Scientist: The target is an archaeal tetrapyrrole biosynthesis uroporphyrinogen III synthase domain-containing protein.

Target sequence: MEHKIAYVGAPLEMDIDGVIQVPVLRIVYRDISDVRKIQDPLVLTSKRGVIALKMSKVNLGEEAAYCIGKQTADYLERLYSRKCNVPEQQDTEGLAELLIRSEKAVHIVGSDQLSEKFIKQLREAGVSVKITIAYEIRENEEVDFSPLREVKRVLFGSSKSFRISLERSMKLLKGKELYAIGRPTGETMREMGYEPMGTFDDPDIVKILGELSAKR

Starting minibinder: MKASLSFDLKNKEFEITVTYSPSDSAKEVAKKFKEKLEKKIKEDGIKDEKVIEKLKNMMYTFILAFFFDKEN

Colleague: All structures and binding effects discussed here are computed predictions, not measurements.

Scientist: What does Ala3Val/Lys54Glu do to the binder?

Colleague: It is predicted to be very harmful. Binder Lys54, in helix 2, forms a salt bridge with target Asp31 and a hydrogen bond with target Ser33. Glutamate loses both and puts two negative charges together. That is the likelier cause, since position 3, in strand 1, only grazes the target either way.

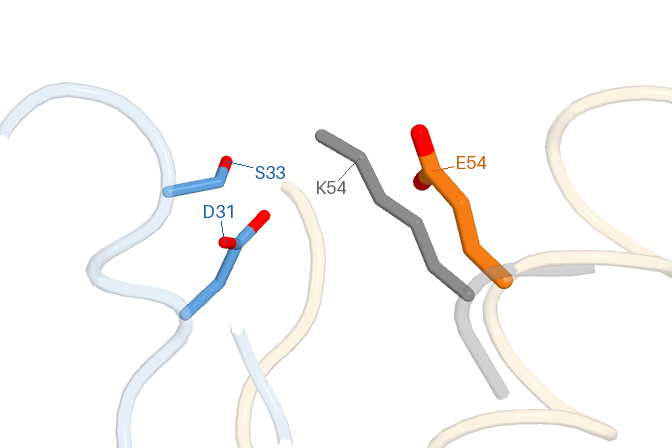
Lys54Glu beside target Asp31 and Ser33, with the old side chain gray, the new one orange and target residues blue. Only one of the repeated predictions is pictured each time, with dashes for its possible hydrogen bonds; a bond that most other predictions lack is treated as absent in the text.

Scientist: What about Leu64Glu/Phe68Tyr on the starting design?

Colleague: This is predicted to improve binding, and it becomes the reference, the design that further edits build on. Both old residues only skim the target. Now Glu64, in helix 2, makes a backbone hydrogen bond to target Arg78 and rests against target Leu79, while loop residue Tyr68 lies against that arginine. More polar groups may suit this charged neighbor, though either edit could be responsible.

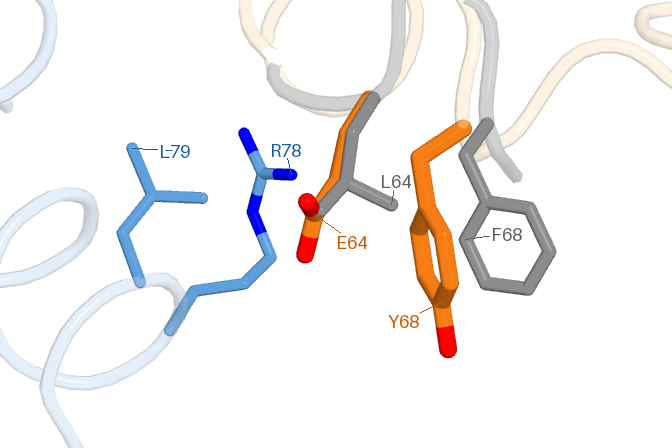
Leu64Glu/Phe68Tyr with target Arg78 and Leu79.

Scientist: How does Ser6Ile/Leu9Asp/Glu15Gln/Lys54Glu fare?

Colleague: Predicted affinity is far lower. In strand 1, Ile6 keeps the backbone pairing with target Tyr29 and reaches target Arg26, but Asp9 lets go of target Asp31. Gln15 loses only a faint contact. Glu54 again replaces attraction to Asp31 with likely repulsion, making it the recurring suspect.

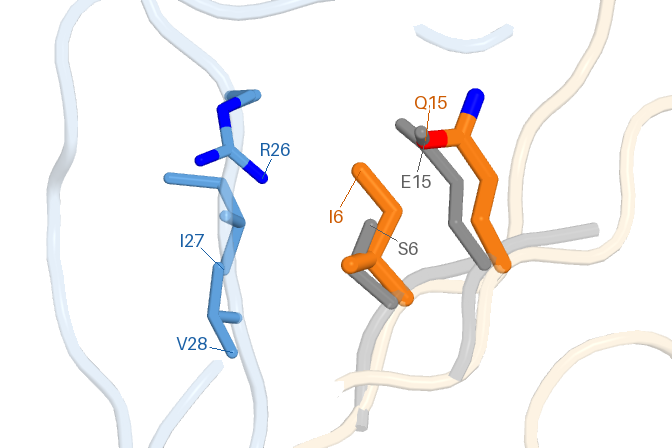
Ser6Ile/Glu15Gln with target Arg26, Ile27 and Val28.

Scientist: And Ser21Glu/Pro22Asp/Thr61Val/Phe67Met?

Colleague: That variant is predicted to be deleterious. The binder's loop residue Pro22 sits against target Asp15, so aspartate there probably introduces repulsion. Val61 touches target Lys54 and Met55 as threonine does, and binder positions 21 and 67 have little or no contact. Elsewhere, binder Phe7 and Phe62 lose some packing.

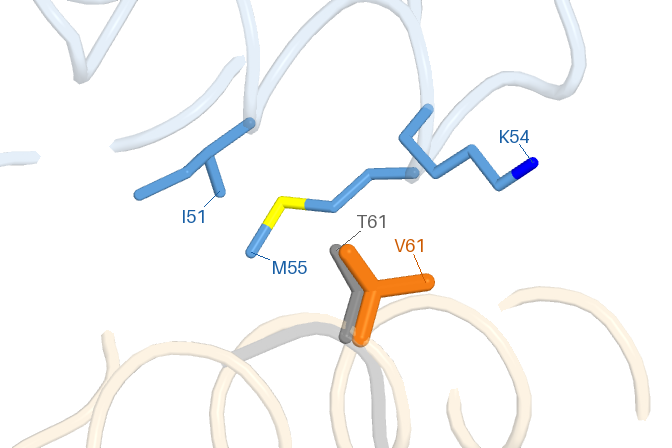
Thr61Val with target Ile51, Lys54 and Met55.

Scientist: What happens with Glu13Val/Ala65Met?

Colleague: The pair is predicted to impair binding. In strand 2, Val13 still touches target Val28 but gives up salt bridges to target Arg26 and Arg138. In helix 2, Met65 covers more surface than alanine, yet loses backbone hydrogen bonds to target Tyr75 and Arg78. Its bulk may disturb the seating of the helix.

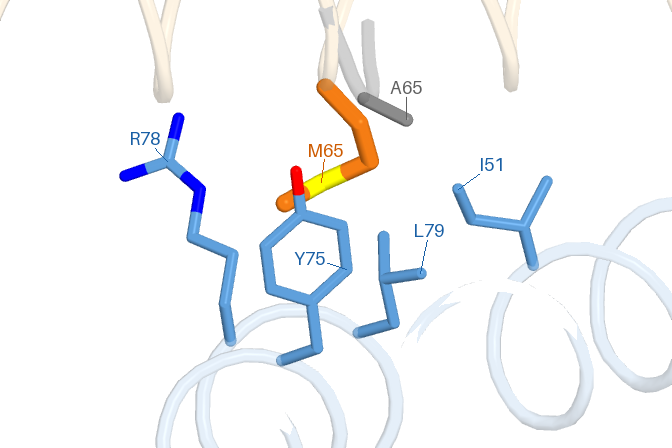
Ala65Met with target Ile51, Tyr75, Arg78 and Leu79.

Scientist: How about Ser4Asp/Glu13Asp?

Colleague: Predicted affinity is lower. Asp13 keeps the charge but is one carbon shorter, and loses both salt bridges and the contact with target Val28, suggesting that reach matters. Asp4 trades one marginal contact for another. The binder also shifts, taking its Leu5 and Phe7 off target Tyr29.

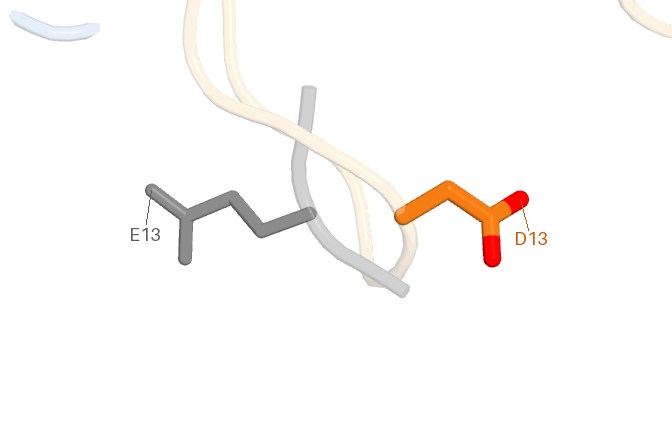
Glu13Asp, with the old binder overlaid on the new pose.

Scientist: What comes of Glu15Gln/Pro22Phe/Phe62Tyr/Tyr68Trp?

Colleague: It is predicted to be neutral, so the reference stays. Tyr62, in helix 2, keeps its ring against target Glu13 and Met55 and adds a hydrogen bond to that glutamate. Phe22 loses target Asp15, Gln15 has no lasting contact, and Trp68 still lies on target Arg78. Gains and losses may cancel.

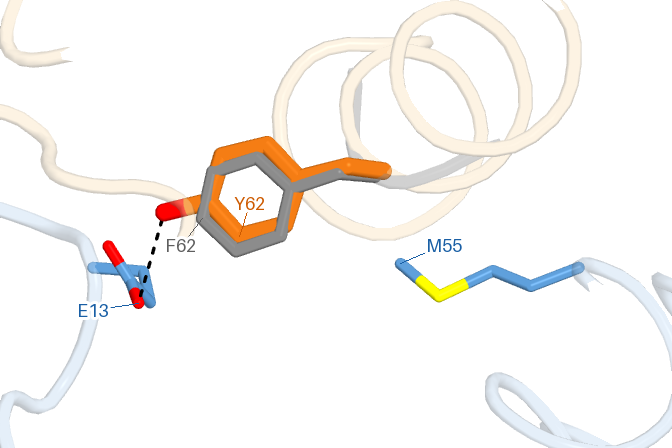
Phe62Tyr with target Glu13 and Met55.

Scientist: And Asp8Glu/Glu13Tyr/Asn57Gly/Met58Gln?

Colleague: This is predicted to be strongly deleterious. Glu8 leaves a negative charge near target Glu136, and Tyr13 exchanges the salt bridges for a hydrogen bond to target Arg26. Gly57 loses target Lys57 and may loosen helix 2, as glycine often does. Gln58 adds a hydrogen bond to the backbone of target Met55, but puts a polar group at a formerly hydrophobic contact.

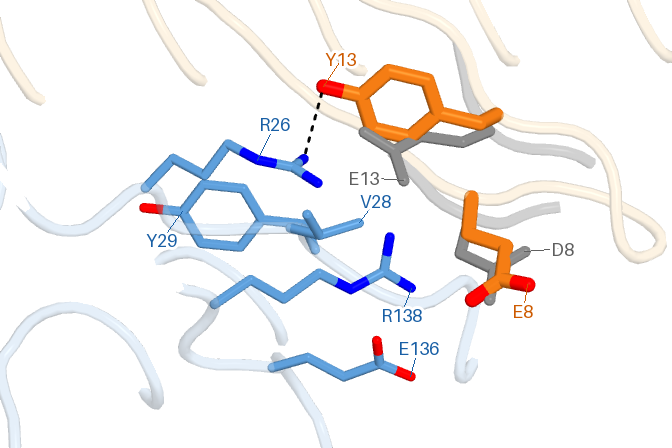
Asp8Glu/Glu13Tyr with target Arg26, Val28, Tyr29, Glu136 and Arg138.

Scientist: What does Phe7Tyr/Glu64Asp do?

Colleague: It is predicted to be harmful. Binder Phe7 nestles against target Tyr29, Arg30 and Asp31, whereas Tyr7 holds none of them. The binder shifts, pairing its Lys12 and Phe14 with the target backbone. The shorter Asp64 also loses its hold on target Arg78 and Leu79, so either edit could contribute.

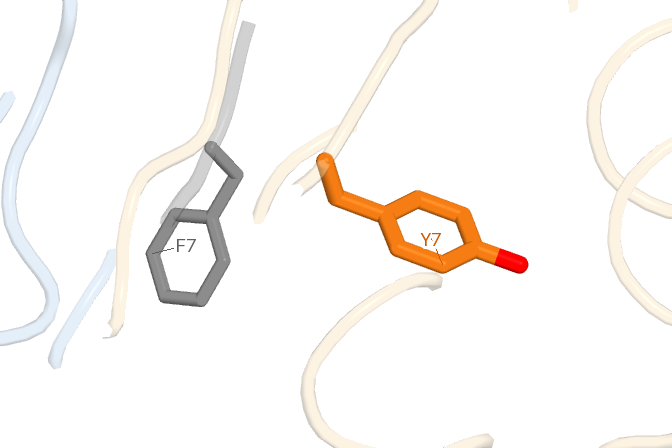
Phe7Tyr, with the old binder superimposed on the new pose.

Scientist: And Phe7Tyr/Leu9Ile?

Colleague: Predicted affinity is much lower. Neither new side chain keeps a stable contact, and the binder shifts again, pulling its Leu5 and Ser6 off target Tyr29 and Val28. Both tyrosine variants move similarly, which suggests that a hydroxyl fits poorly at position 7.

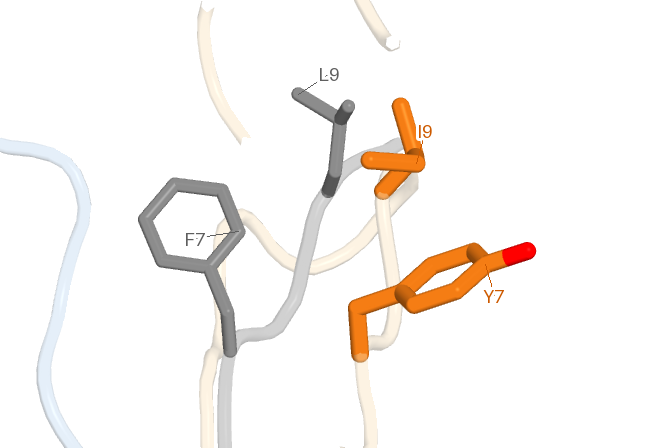
Phe7Tyr/Leu9Ile, with the old binder overlaid on the new pose.

Scientist: How does Leu5Glu/Phe7Gln compare?

Colleague: It is predicted to impair binding severely. Glu5 leaves target Tyr29 for target Met55, while Gln7 keeps Tyr29 but loses target Arg30 and Asp31. This face of strand 1 probably prefers hydrophobic residues, since burying polar groups costs them their bonds to water.

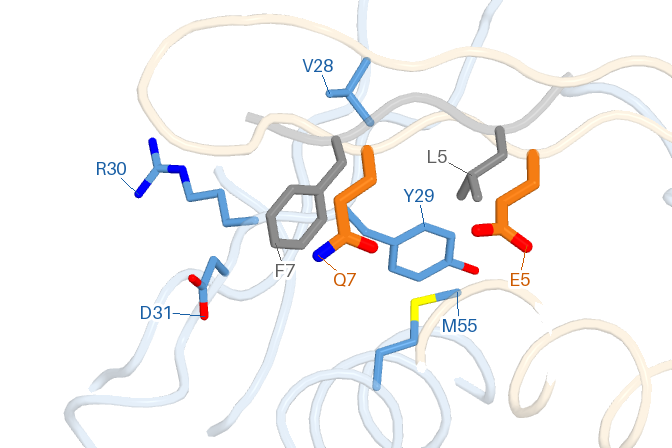
Leu5Glu/Phe7Gln with target Val28, Tyr29, Arg30, Asp31 and Met55.

Scientist: What about Phe7Met/Asp8Leu/Glu13Leu/Phe62Tyr?

Colleague: This variant is predicted to be beneficial and becomes the reference. Leu8 preserves the backbone bonds to target Tyr29 and Asp31, removes a like charge near target Glu136, and leans on target Arg30. Leu13 keeps target Val28 but loses the salt bridges, while binder Glu15 picks up one with target Arg26. Tyr62 again hydrogen-bonds to target Glu13, and Met7 makes only light contact. Relieved repulsion and new packing are plausible reasons, but no edit is isolated.

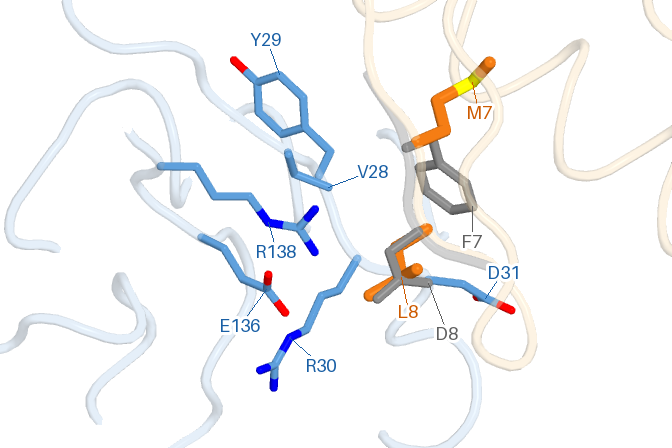
Phe7Met/Asp8Leu with target Val28, Tyr29, Arg30, Asp31, Glu136 and Arg138.

Scientist: What happens with Ala3Leu/Leu8Val/Glu64Arg/Phe66Thr?

Colleague: It is predicted to be very harmful. Val8 keeps the backbone pairing but loses target Arg30, and in helix 2 the small Thr66 loses target Lys47 and Ile51. Arg64 leaves target Arg78 and Leu79, perhaps through charge repulsion. A new contact between Leu3 and target Glu13 apparently cannot compensate.

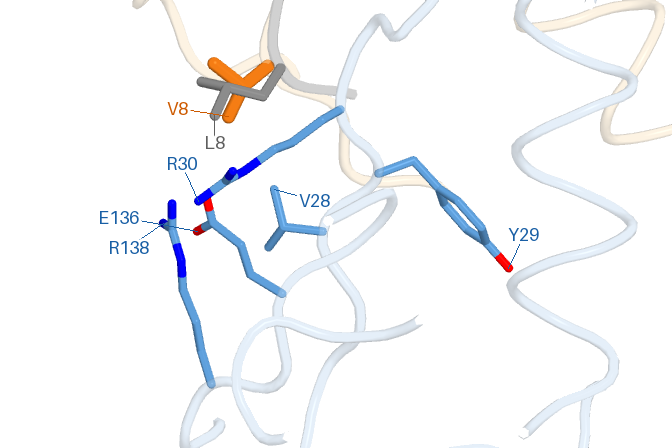
Leu8Val with target Val28, Tyr29, Arg30, Glu136 and Arg138.

Scientist: And Leu8Asp/Leu13Ala/Lys54Arg/Phe66Met?

Colleague: Predicted affinity is far lower than for the reference. Asp8 brings back the like charge near target Glu136, and Ala13 no longer reaches target Val28. Arg54 retains the salt bridge with target Asp31 but not the bond to target Ser33. Met66, like threonine, misses target Lys47 and Ile51, hinting that a broad ring is needed to span them.

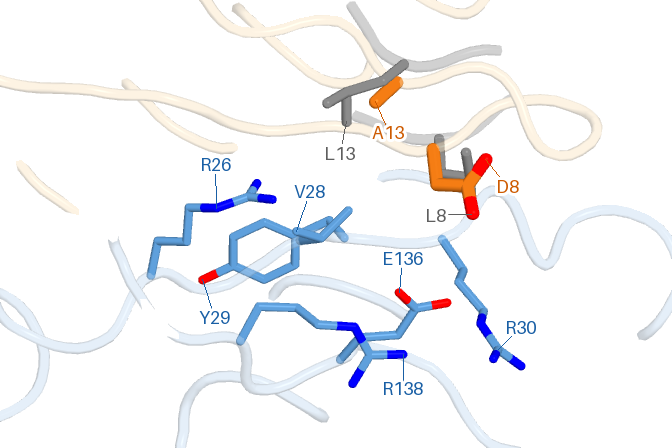
Leu8Asp/Leu13Ala with target Arg26, Val28, Tyr29, Arg30, Glu136 and Arg138.

Scientist: How does Leu5Phe/Leu13Gly/Glu64Lys/Phe67Tyr fare?

Colleague: It is predicted to be highly deleterious. Phe5 touches both target Tyr29 and Met55, but Gly13 loses target Val28 and may destabilize strand 2. Lys64 gives up the bond to target Arg78 and the contact with target Leu79, while Tyr67 loses only a glancing contact.

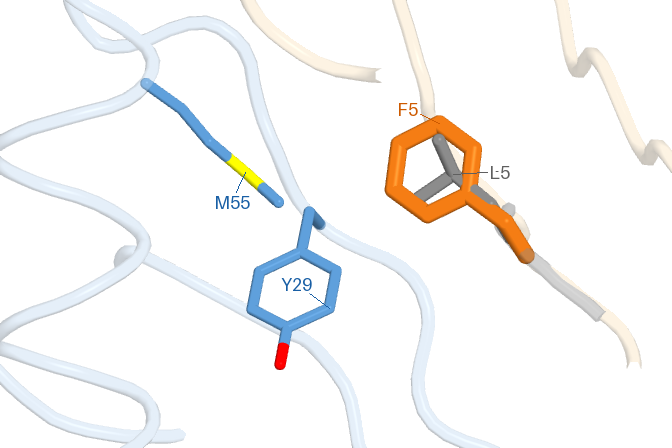
Leu5Phe with target Tyr29 and Met55.

Scientist: Which design is best overall?

Colleague: The one carrying Leu64Glu/Phe68Tyr and Phe7Met/Asp8Leu/Glu13Leu/Phe62Tyr. Its predicted affinity is far higher than the starting design's, and its interface is modelled with confidence.

Final sequence: MKASLSMLLKNKLFEITVTYSPSDSAKEVAKKFKEKLEKKIKEDGIKDEKVIEKLKNMMYTYIEAFFYDKEN

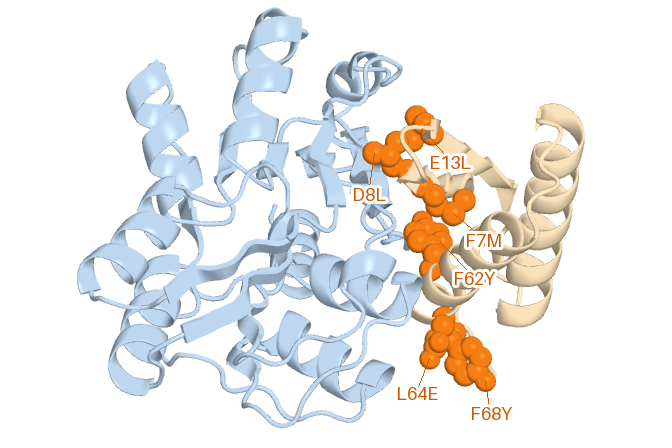
The final complex, with the target pale blue, the binder pale orange and side chains that differ from the start as orange spheres.

Scientist: So what does this target want from a binder?

Colleague: Every variant combines edits, so individual preferences are inferences. The predictions favor a strand whose positions 6 and 8 pair with the backbone of target Tyr29 and Asp31, with hydrophobic side chains at 5 and 7. Leucines at binder positions 8 and 13 cover target Arg30 and Val28, and binder Glu15 pairs with target Arg26.

Along helix 2, they favor Lys54 facing target Asp31 and Ser33, Met58 and an aromatic residue at 62 against target Met55, Glu64 and a small Ala65 beside target Arg78, and Phe66 across target Lys47 and Ile51.

They disfavor acids at binder positions 8, 22 and 54, which all face target acids, and positive charge at 64. They also argue against tyrosine or glutamine at 7, very short side chains at 13, and removing the ring at 66.